Editing a nanobody against a response regulator domain

The target, a response regulatory domain-containing protein from Ignavibacteria (possibly just one domain of it): MKVLIADDNKNVRELIKKILLNAQMKVELLEAIDGEDAISIFQKKRPDLVLMDIVMTPIDGLVATRKIISMNPQAKIIIVSQYPEEEYKREAFACGAIEYFNKENLSAIPSIIKKYIQTQ

The starting binder, a nanobody of 113 residues: QVQLQESGGGLVQPGGSLRLSCAASGTSVRYRLLGWYRQAPGKERELVASILSDGYTIYAESVEGRFTISRDNVKNTLYLQMNSLKPEDTAMYYCRDPHSNSWGQGTQVTVSS

Co-folded model of the target and the binder:
Amino acid sequence: MKVLIADDNKNVRELIKKILLNAQMKVELLEAIDGEDAISIFQKKRPDLVLMDIVMTPIDGLVATRKIISMNPQAKIIIVSQYPEEEYKREAFACGAIEYFNKENLSAIPSIIKKYIQTQ
Amino acid sequence: QVQLQESGGGLVQPGGSLRLSCAASGTSVRYRLLGWYRQAPGKERELVASILSDGYTIYAESVEGRFTISRDNVKNTLYLQMNSLKPEDTAMYYCRDPHSNSWGQGTQVTVSS
Repeated sequence: MKVLIADDNKNVRELIKKILLNAQMKVELLEAIDGEDAISIFQKKRPDLVLMDIVMTPIDGLVATRKIISMNPQAKIIIVSQYPEEEYKREAFACGAIEYFNKENLSAIPSIIKKYIQTQ
Repeated sequence: QVQLQESGGGLVQPGGSLRLSCAASGTSVRYRLLGWYRQAPGKERELVASILSDGYTIYAESVEGRFTISRDNVKNTLYLQMNSLKPEDTAMYYCRDPHSNSWGQGTQVTVSS
């Protein structure tokens, strides 16, 4: 099972990886540093789940979400954002995301992965 | 220091048009997720329109076909063209740049007969 973490902040990517390791999740972790990188890695590796930040340059996470969903309508993309749900949740779902998740609650990521990607 | 300054609001009759501007300084409007939001008295702030970093646009259902979001990279300005205005469009309109976590101060739009 492959999970792509797309965020331009290395500290956020490392924290998510540490949380998954501490929860003893058996996942292959892929990393992207912006929306263009996320699209490219998705095409090559076809991850089972994408954790996608919104605010990245030059390609934001909503553009990346929309393009990945266009290539694979069954792609599972969770927006992971520092902004409250009332700000960007509507746009996220319009682009094809399946969930919107606030970075304040990163410790819940293992539960979210289990909800959408049940492998065992 | 990023600053966003809205202008172009005012009082207009139903069926009228306004164009809102959001002049950006300390940042670029190019390659950014930008948006217009509005808040009527006693109501929650709501999305009006977004323009994604690649130019794709998203509109609230209530304004689709009547409003158009755009940007001018030379003038470093975000626009909202509002046509066929209705009383329910009355609100304070805000420009949003999440890249700098910035909101403008707002411009009032009032649609009244």

The site combines target loops, which carry Val55, Pro58, Asp60 and Tyr83, with a helical surface that includes Val63, Glu87, Tyr88 and Glu91. It mixes hydrophobic and acidic side chains, with the target's positively charged Arg66 nearby. The starting nanobody meets it with all three binding loops (CDR1, CDR2 and CDR3) and part of its framework.

All structures and binding changes here are computational predictions, not measurements. Residues are numbered sequentially along each chain, not by an antibody scheme. Every edit is made in the binder, and each trial is compared with the best design so far, called the template.

1. The mutant p.Asp54Gln is classified as strongly affinity-reducing in the prediction. In the template, Asp54 of CDR2 rests against target Val63 and forms a salt bridge with target Arg66. Glutamine is longer and uncharged, and the variant has no reliable placement on the target. Losing the charge pair may matter in this starting context, but there are no new contacts to confirm it. The starting design remains the template.

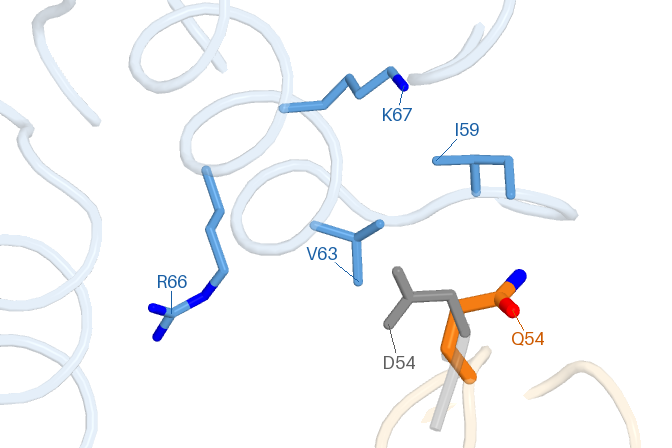
The p.Asp54Gln edit, with the old side chain in gray, the new one in orange, and target Ile59, Val63, Arg66 and Lys67 in blue. Dashes in these pictures mark polar contacts in a single prediction; the description keeps to bonds found in a majority of the models.

2. The variant with p.Ser28Thr and p.Tyr31His is predicted to be affinity-enhancing. Both positions lie in CDR1. Residue 28 makes no lasting contact in either form, while His31 grazes target Pro58 where tyrosine grazed both Thr57 and Pro58. Elsewhere, binder Ser50 gains packing against target Glu91, binder Ser53 loses a hydrogen bond to the target's Pro58 backbone, and binder Asn101 eases off target Tyr83. These contacts do not explain the gain, and neither edit can be credited alone. Both enter the template.

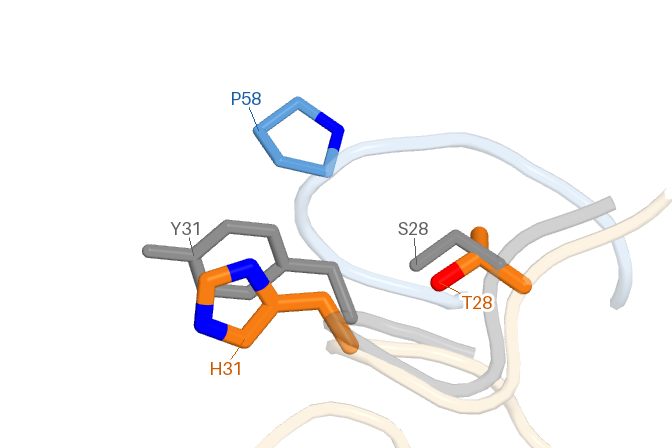
The p.Tyr31His and p.Ser28Thr edits, shown with target Pro58.

3. The computed binding verdict for p.Pro98Tyr is much worse. Pro98, in CDR3, nestles against target Val55, Tyr83 and Tyr88, and its backbone hydrogen-bonds to that same Tyr83. With tyrosine there, no convincing complex emerges. Proline is compact and restricts the backbone, so a large aromatic replacement could both crowd the patch and loosen the loop. The template keeps Pro98.

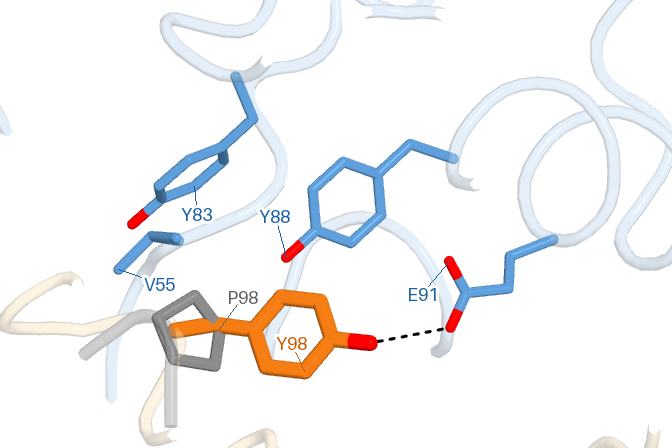
The p.Pro98Tyr edit among target Val55, Tyr83, Tyr88 and Glu91.

4. For the mutant p.Asp54Arg, the predicted classification is sharply affinity-reducing. The aspartate that touches target Val63 and pairs with target Arg66 becomes a long, positive side chain, and the binder's position becomes uncertain. Repulsion from the target's arginine is a reasonable guess, as is excess bulk. The edit is dropped.

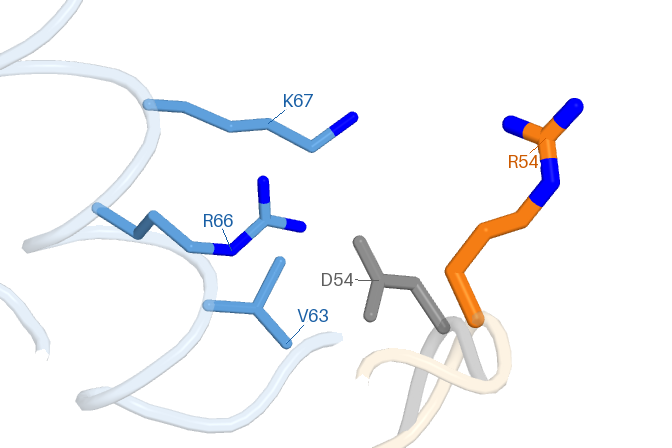
The p.Asp54Arg variant laid onto the template's pose, beside target Val63, Arg66 and Lys67.

5. The variant with p.Ile58Leu and p.Asn101Asp is modelled as affinity-lowering. In CDR2, Ile58 touches target Glu91 and Ala94, whereas leucine reaches only the glutamate. In CDR3, Asp101 gives up the asparagine's faint contact with target Tyr83. Binder Ser50 also loses its hydrogen bond and packing with target Glu91. Binder Tyr37 trades its bond to the target's Glu87 backbone for one to the side chain, and binder Leu47 gains contact with target Tyr88. A looser hold on target Glu91 or extra negative charge near an acidic surface could be responsible. Neither edit is kept.

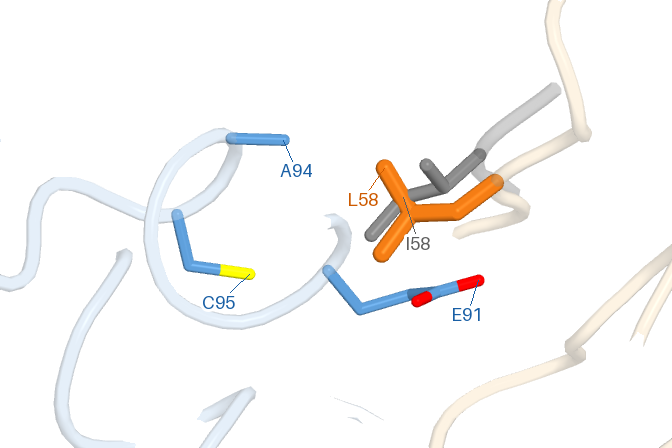
The p.Ile58Leu edit next to target Glu91, Ala94 and Cys95.

6. With p.Arg32Leu and p.Asp54Gly in the binder, predicted binding worsens greatly. Arg32 in CDR1 only brushes target Thr57, while Asp54 engages target Val63 and Arg66. Glycine leaves no side chain for those contacts and makes CDR2 more flexible. The variant finds no dependable pose, and the effects of the two edits cannot be separated. The template stands.

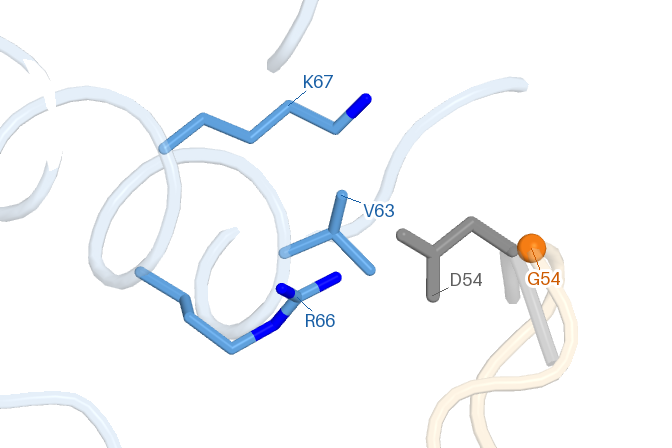
The p.Asp54Gly edit, with the variant laid onto the template's pose near target Val63, Arg66 and Lys67.

7. The mutant p.Ser53His is computed to be strongly affinity-reducing. Ser53 in CDR2 fits closely against target Asp60, with hydrogen bonds that involve the backbone and side chain of each residue. A small hydroxyl suits this arrangement because it can bond to a carboxylate while letting the main chains approach. A histidine ring probably cannot fit in the same way, and the variant cannot be placed with confidence. Ser53 stays.

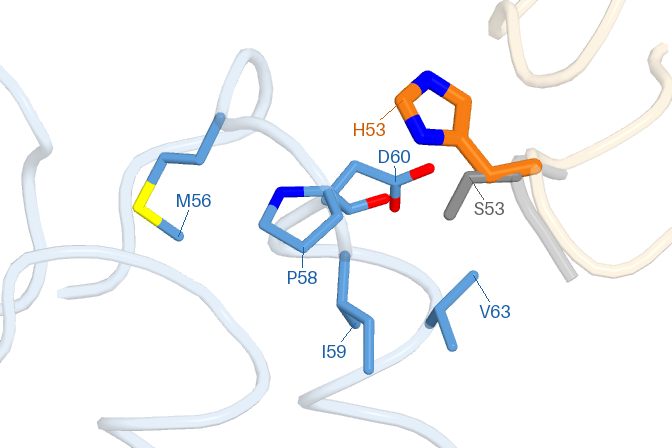
The p.Ser53His edit with target Met56, Pro58, Ile59, Asp60 and Val63.

8. The variant with p.Leu52Ile and p.Ser53Tyr is predicted to lower affinity by a wide margin. In the template, Leu52 lies against target Leu62 and Val63, next to the serine that grips target Asp60. The edits move a branch closer to the CDR2 backbone and add a bulky ring beside it, leaving no trustworthy pose. Crowding at position 53 would agree with the previous trial, though the isoleucine may contribute too. Both are discarded.

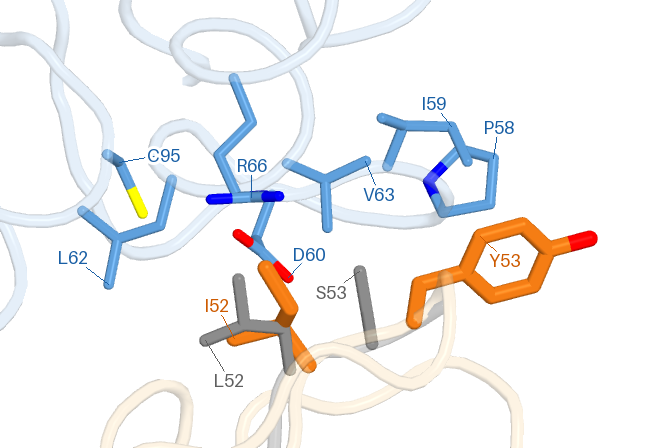
The p.Leu52Ile and p.Ser53Tyr edits, with target residues including Pro58, Asp60, Leu62 and Val63.

9. The predicted binding verdict for p.Ser50Arg is an improvement. Ser50 in CDR2 touches and hydrogen-bonds to target Glu91. Arginine forms a salt bridge with that glutamate and also reaches target Tyr88, adding packing and a hydrogen bond. Nearby, framework Leu47 moves from target Glu91 to Glu87, and binder His31 settles onto target Pro58. Engaging the tyrosine as well as the glutamate plausibly accounts for the gain. Arg50 joins the template.

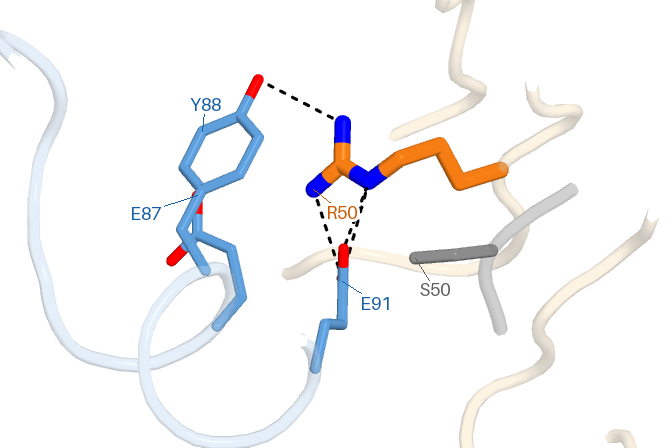
The p.Ser50Arg edit beside target Glu87, Tyr88 and Glu91.

10. The mutant combining p.His31Phe, p.Leu33Ser and p.Arg50Lys is classified by the model as severely affinity-reducing. In the template's CDR1, His31 leans on target Pro58 and Leu33 on target Asp60. Serine removes most of the leucine's packing surface. Lysine keeps the charge at position 50 but lacks arginine's flat, hydrogen-bonding head, so it may meet target Tyr88 differently. Without a credible complex, the cause stays unresolved. None of the edits is kept.

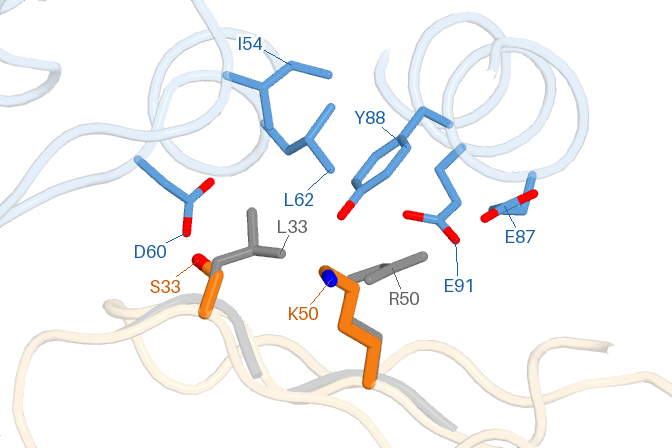
The p.Arg50Lys and p.Leu33Ser edits, with the variant laid onto the template's pose near target residues including Ile54, Asp60, Tyr88 and Glu91.

11. The variant with p.Ser53Asp, p.Tyr56Leu and p.Ile58Ser is expected to have far lower affinity. All three alter CDR2 contacts: Ser53 bonds to target Pro58 and Asp60, Tyr56 lies against target Arg66, and Ile58 against target Glu91. The new binding geometry is uncertain. Aspartate at 53 would face the target's Asp60 with a like charge, a plausible penalty, but the other edits also shrink packing side chains. The template is unchanged.

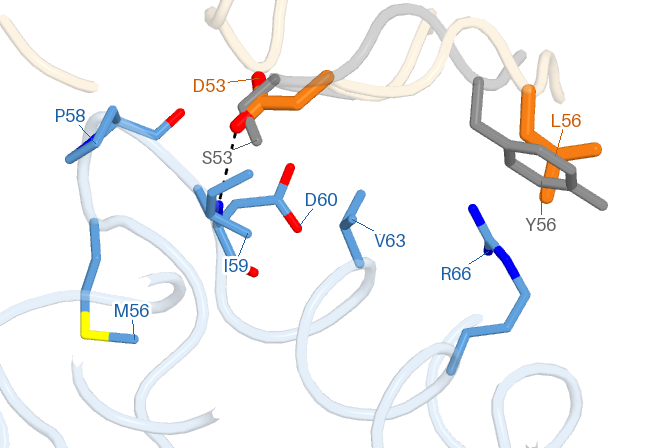
The p.Ser53Asp and p.Tyr56Leu edits, with target residues including Pro58, Ile59, Asp60 and Arg66.

12. With p.Arg50Tyr, p.Asp54Ser and p.Tyr56Leu in the binder, modelled binding is much worse. Tyrosine cannot reproduce the salt bridge from Arg50 to target Glu91. Asp54, which in this template only rests on target Val63, gets smaller, and the ring at 56 that lies against target Arg66 disappears. No reliable pose results, so it is unclear which change matters most. All three are dropped.

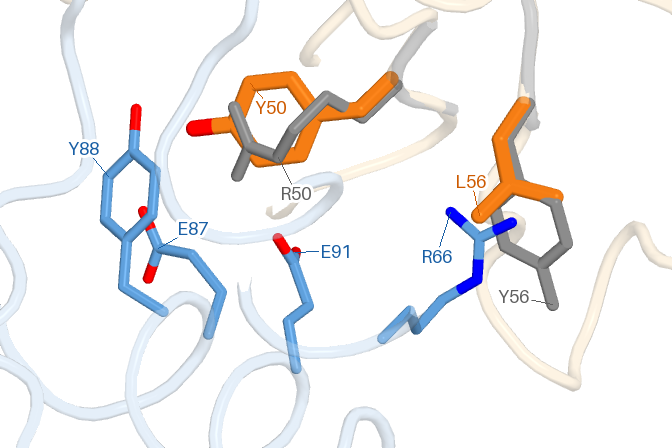
The p.Arg50Tyr and p.Tyr56Leu edits, with the variant laid onto the template's pose beside target Arg66, Glu87, Tyr88 and Glu91.

13. For the mutant with p.His31Arg, p.Arg50Leu and p.Arg96Phe, the computed classification is strongly affinity-reducing. In the template, His31 touches target Pro58 and Arg96 of CDR3 skims target Tyr83. Leucine at 50 can supply neither the hydrogen bond to target Tyr88 nor the salt bridge to target Glu91. That loss is one possible cause, but the edits come together and yield no well-defined complex. The template holds.

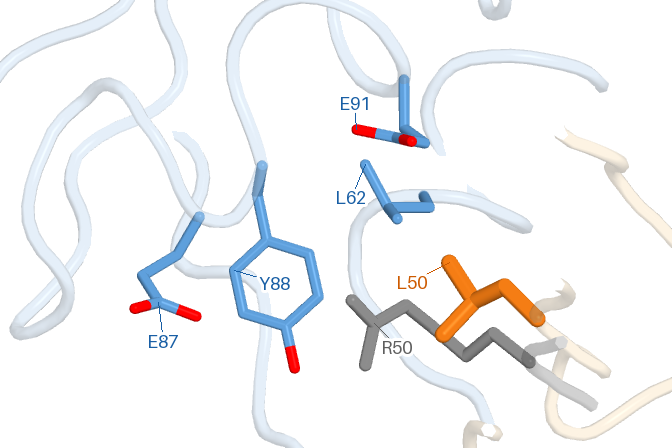
The p.Arg50Leu edit among target Leu62, Glu87, Tyr88 and Glu91.

14. The variant with p.Arg50Asp, p.Asp54Gln and p.Tyr56Lys is predicted to be affinity-enhancing. The binder shifts on the target, and its CDR2 residues exchange jobs. Asp50 keeps the packing and hydrogen bond with target Tyr88, while Lys56 takes over the salt bridge to target Glu91 in place of the tyrosine's contact with target Arg66. Gln54 still touches target Val63, and adds target Ile59 and a hydrogen bond to the target's Pro58 backbone. In CDR1, the His31 backbone bonds to target Thr57 and Leu33 gains target Ile54 and Val55, although some contacts with target Glu87 and Leu62 are lost elsewhere. The same glutamine fares badly alone in trial 1, which suggests that its value depends on its neighbours and the pose. All three edits enter the template and share the credit.

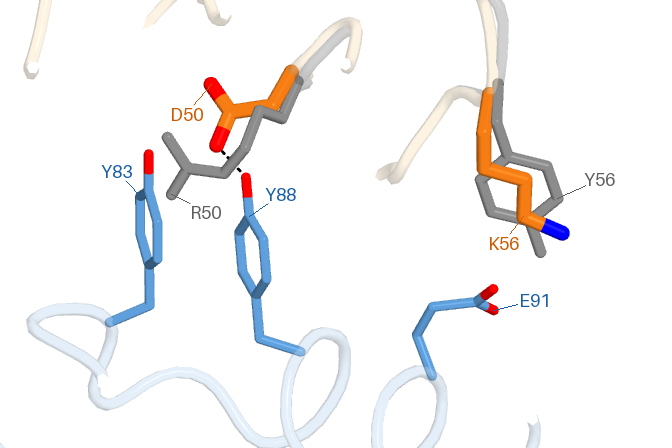
The p.Arg50Asp and p.Tyr56Lys edits, with the old binder laid onto the new pose beside target Tyr83, Tyr88 and Glu91.

15. The computed binding verdict for p.Arg32His, p.Ile58Lys and p.Pro98Leu together is far worse. Arg32 has only a glancing contact with target Thr57, but Ile58 now lies across target Glu87, Tyr88 and Glu91, and Pro98 meets target Val55 and Tyr83. The variant has no settled placement, despite offering lysine to an acidic patch. Replacing the proline echoes trial 3, though its share of the loss is unknown here. The edits are set aside.

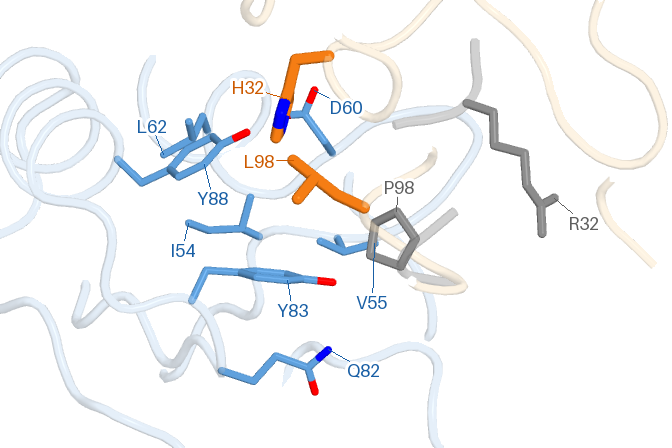
The p.Pro98Leu and p.Arg32His edits, with target residues including Val55, Asp60, Tyr83 and Tyr88.

16. The mutant with p.Gln54Tyr and p.Arg96Thr is modelled as sharply affinity-reducing. Each edit replaces a hydrogen-bonding residue: Gln54 bonds to the target's Pro58 backbone, and Arg96 now bonds to target Gln82. Tyrosine may be too bulky for the first job and threonine too short for the second, but no convincing pose is available to check either idea. The template keeps both residues.

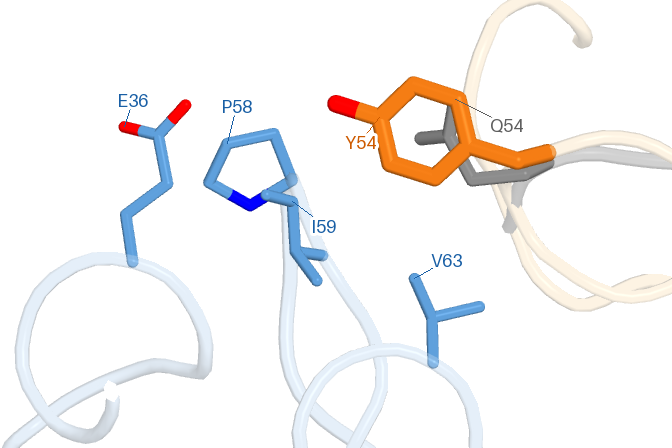
The p.Gln54Tyr edit near target Glu36, Pro58, Ile59 and Val63.

17. The variant with p.His31Asn, p.Asp50Ser and p.Lys56Arg is predicted to be affinity-lowering. Asn31 loses the backbone hydrogen bond to target Thr57 and only grazes target Pro58. Ser50 preserves the contacts with target Tyr88. Arg56 keeps the salt bridge to target Glu91 but also presses against the like-charged target Arg66. Framework Tyr37 gains a bond to target Glu85, while binder Ser53 loses its bond to target Pro58. Repulsion and a looser hold on the target loop could each contribute. None of these edits carries forward.

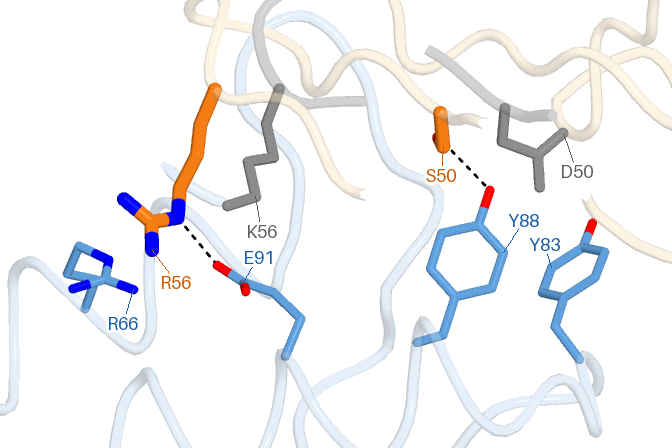
The p.Lys56Arg and p.Asp50Ser edits with target Arg66, Tyr83, Tyr88 and Glu91.

18. With p.Leu52Ile in the binder, expected binding worsens greatly. In this template, Leu52 rests against target Tyr88. Isoleucine has the same size and similar hydrophobicity, yet the variant cannot be reliably positioned. This time the edit from trial 8 is tested alone, and the result suggests that branching beside the backbone disturbs this stretch of CDR2. Leu52 stays.

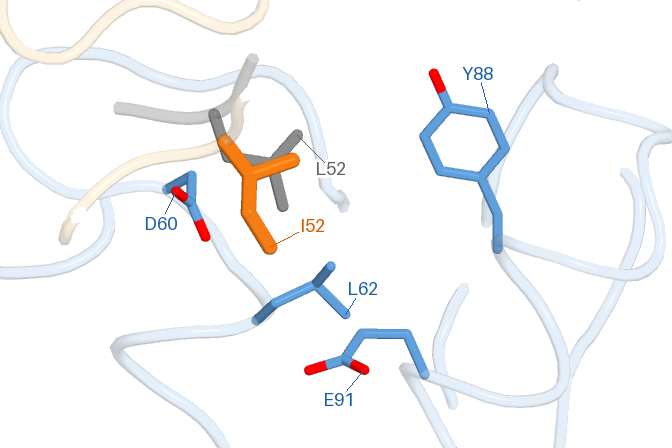
The p.Leu52Ile edit among target Asp60, Leu62, Tyr88 and Glu91.

19. The mutant p.Leu33Ile is classified as affinity-enhancing in the prediction. This CDR1 position touches target Ile54, Val55 and Asp60 both before and after the edit. The contact changes lie in CDR3, where His99 gives up a hydrogen bond to target Asp8 and settles against target Met56 and Thr57. Isoleucine may subtly improve how the loops fit together, but its own contacts do not explain the gain. The edit joins the template.

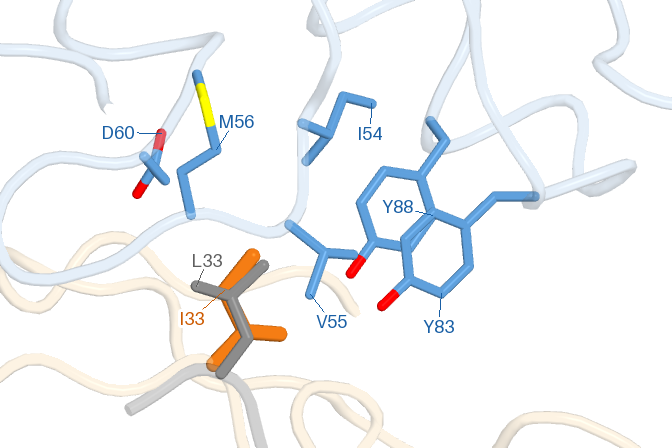
The p.Leu33Ile edit, with target residues including Ile54, Val55, Met56 and Asp60.

The design from trial 19 is the best overall. It has a confidently modelled interface and is predicted to bind far better than the start, from which it differs by p.Ser28Thr, p.Tyr31His, p.Leu33Ile, p.Ser50Asp, p.Asp54Gln and p.Tyr56Lys.

Its sequence: QVQLQESGGGLVQPGGSLRLSCAASGTTVRHRILGWYRQAPGKERELVADILSQGKTIYAESVEGRFTISRDNVKNTLYLQMNSLKPEDTAMYYCRDPHSNSWGQGTQVTVSS

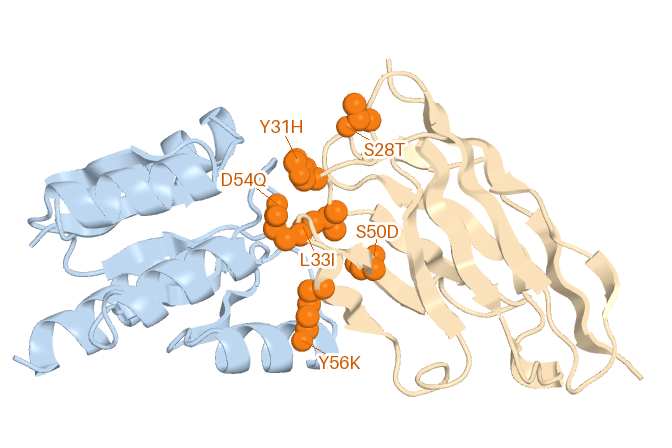
The whole final complex, with the target in pale blue, the binder in pale orange, and side chains that differ from the start as orange spheres.

What does this target want from a binder? The predictions favor a close fit along the target loop from Ile54 to Asp60. Binder Ser53 supplies a small hydroxyl for target Asp60, and in the final pose binder Gln54 and His31 hydrogen-bond to the same loop. Binder Ile33, Pro98 and His99 provide packing around target Val55.

On the helical side, the predictions favor a polar residue at binder position 50 that hydrogen-bonds to target Tyr88, with the binder's hydrophobic Leu52 and Ile58 against that tyrosine. They also favor a positive partner for target Glu91, supplied by Arg50 in one arrangement and by Lys56 in the best one.

The predictions argue against bulk at binder position 53, replacing Pro98, and isoleucine at 52. Less certainly, since those edits come in combinations, they discourage like charges beside target Asp60 or Arg66. Similar chemistry is no guarantee of a similar result: leucine to isoleucine improves predicted binding at 33 and sharply reduces it at 52, and glutamine at 54 is favored only in the company of other changes.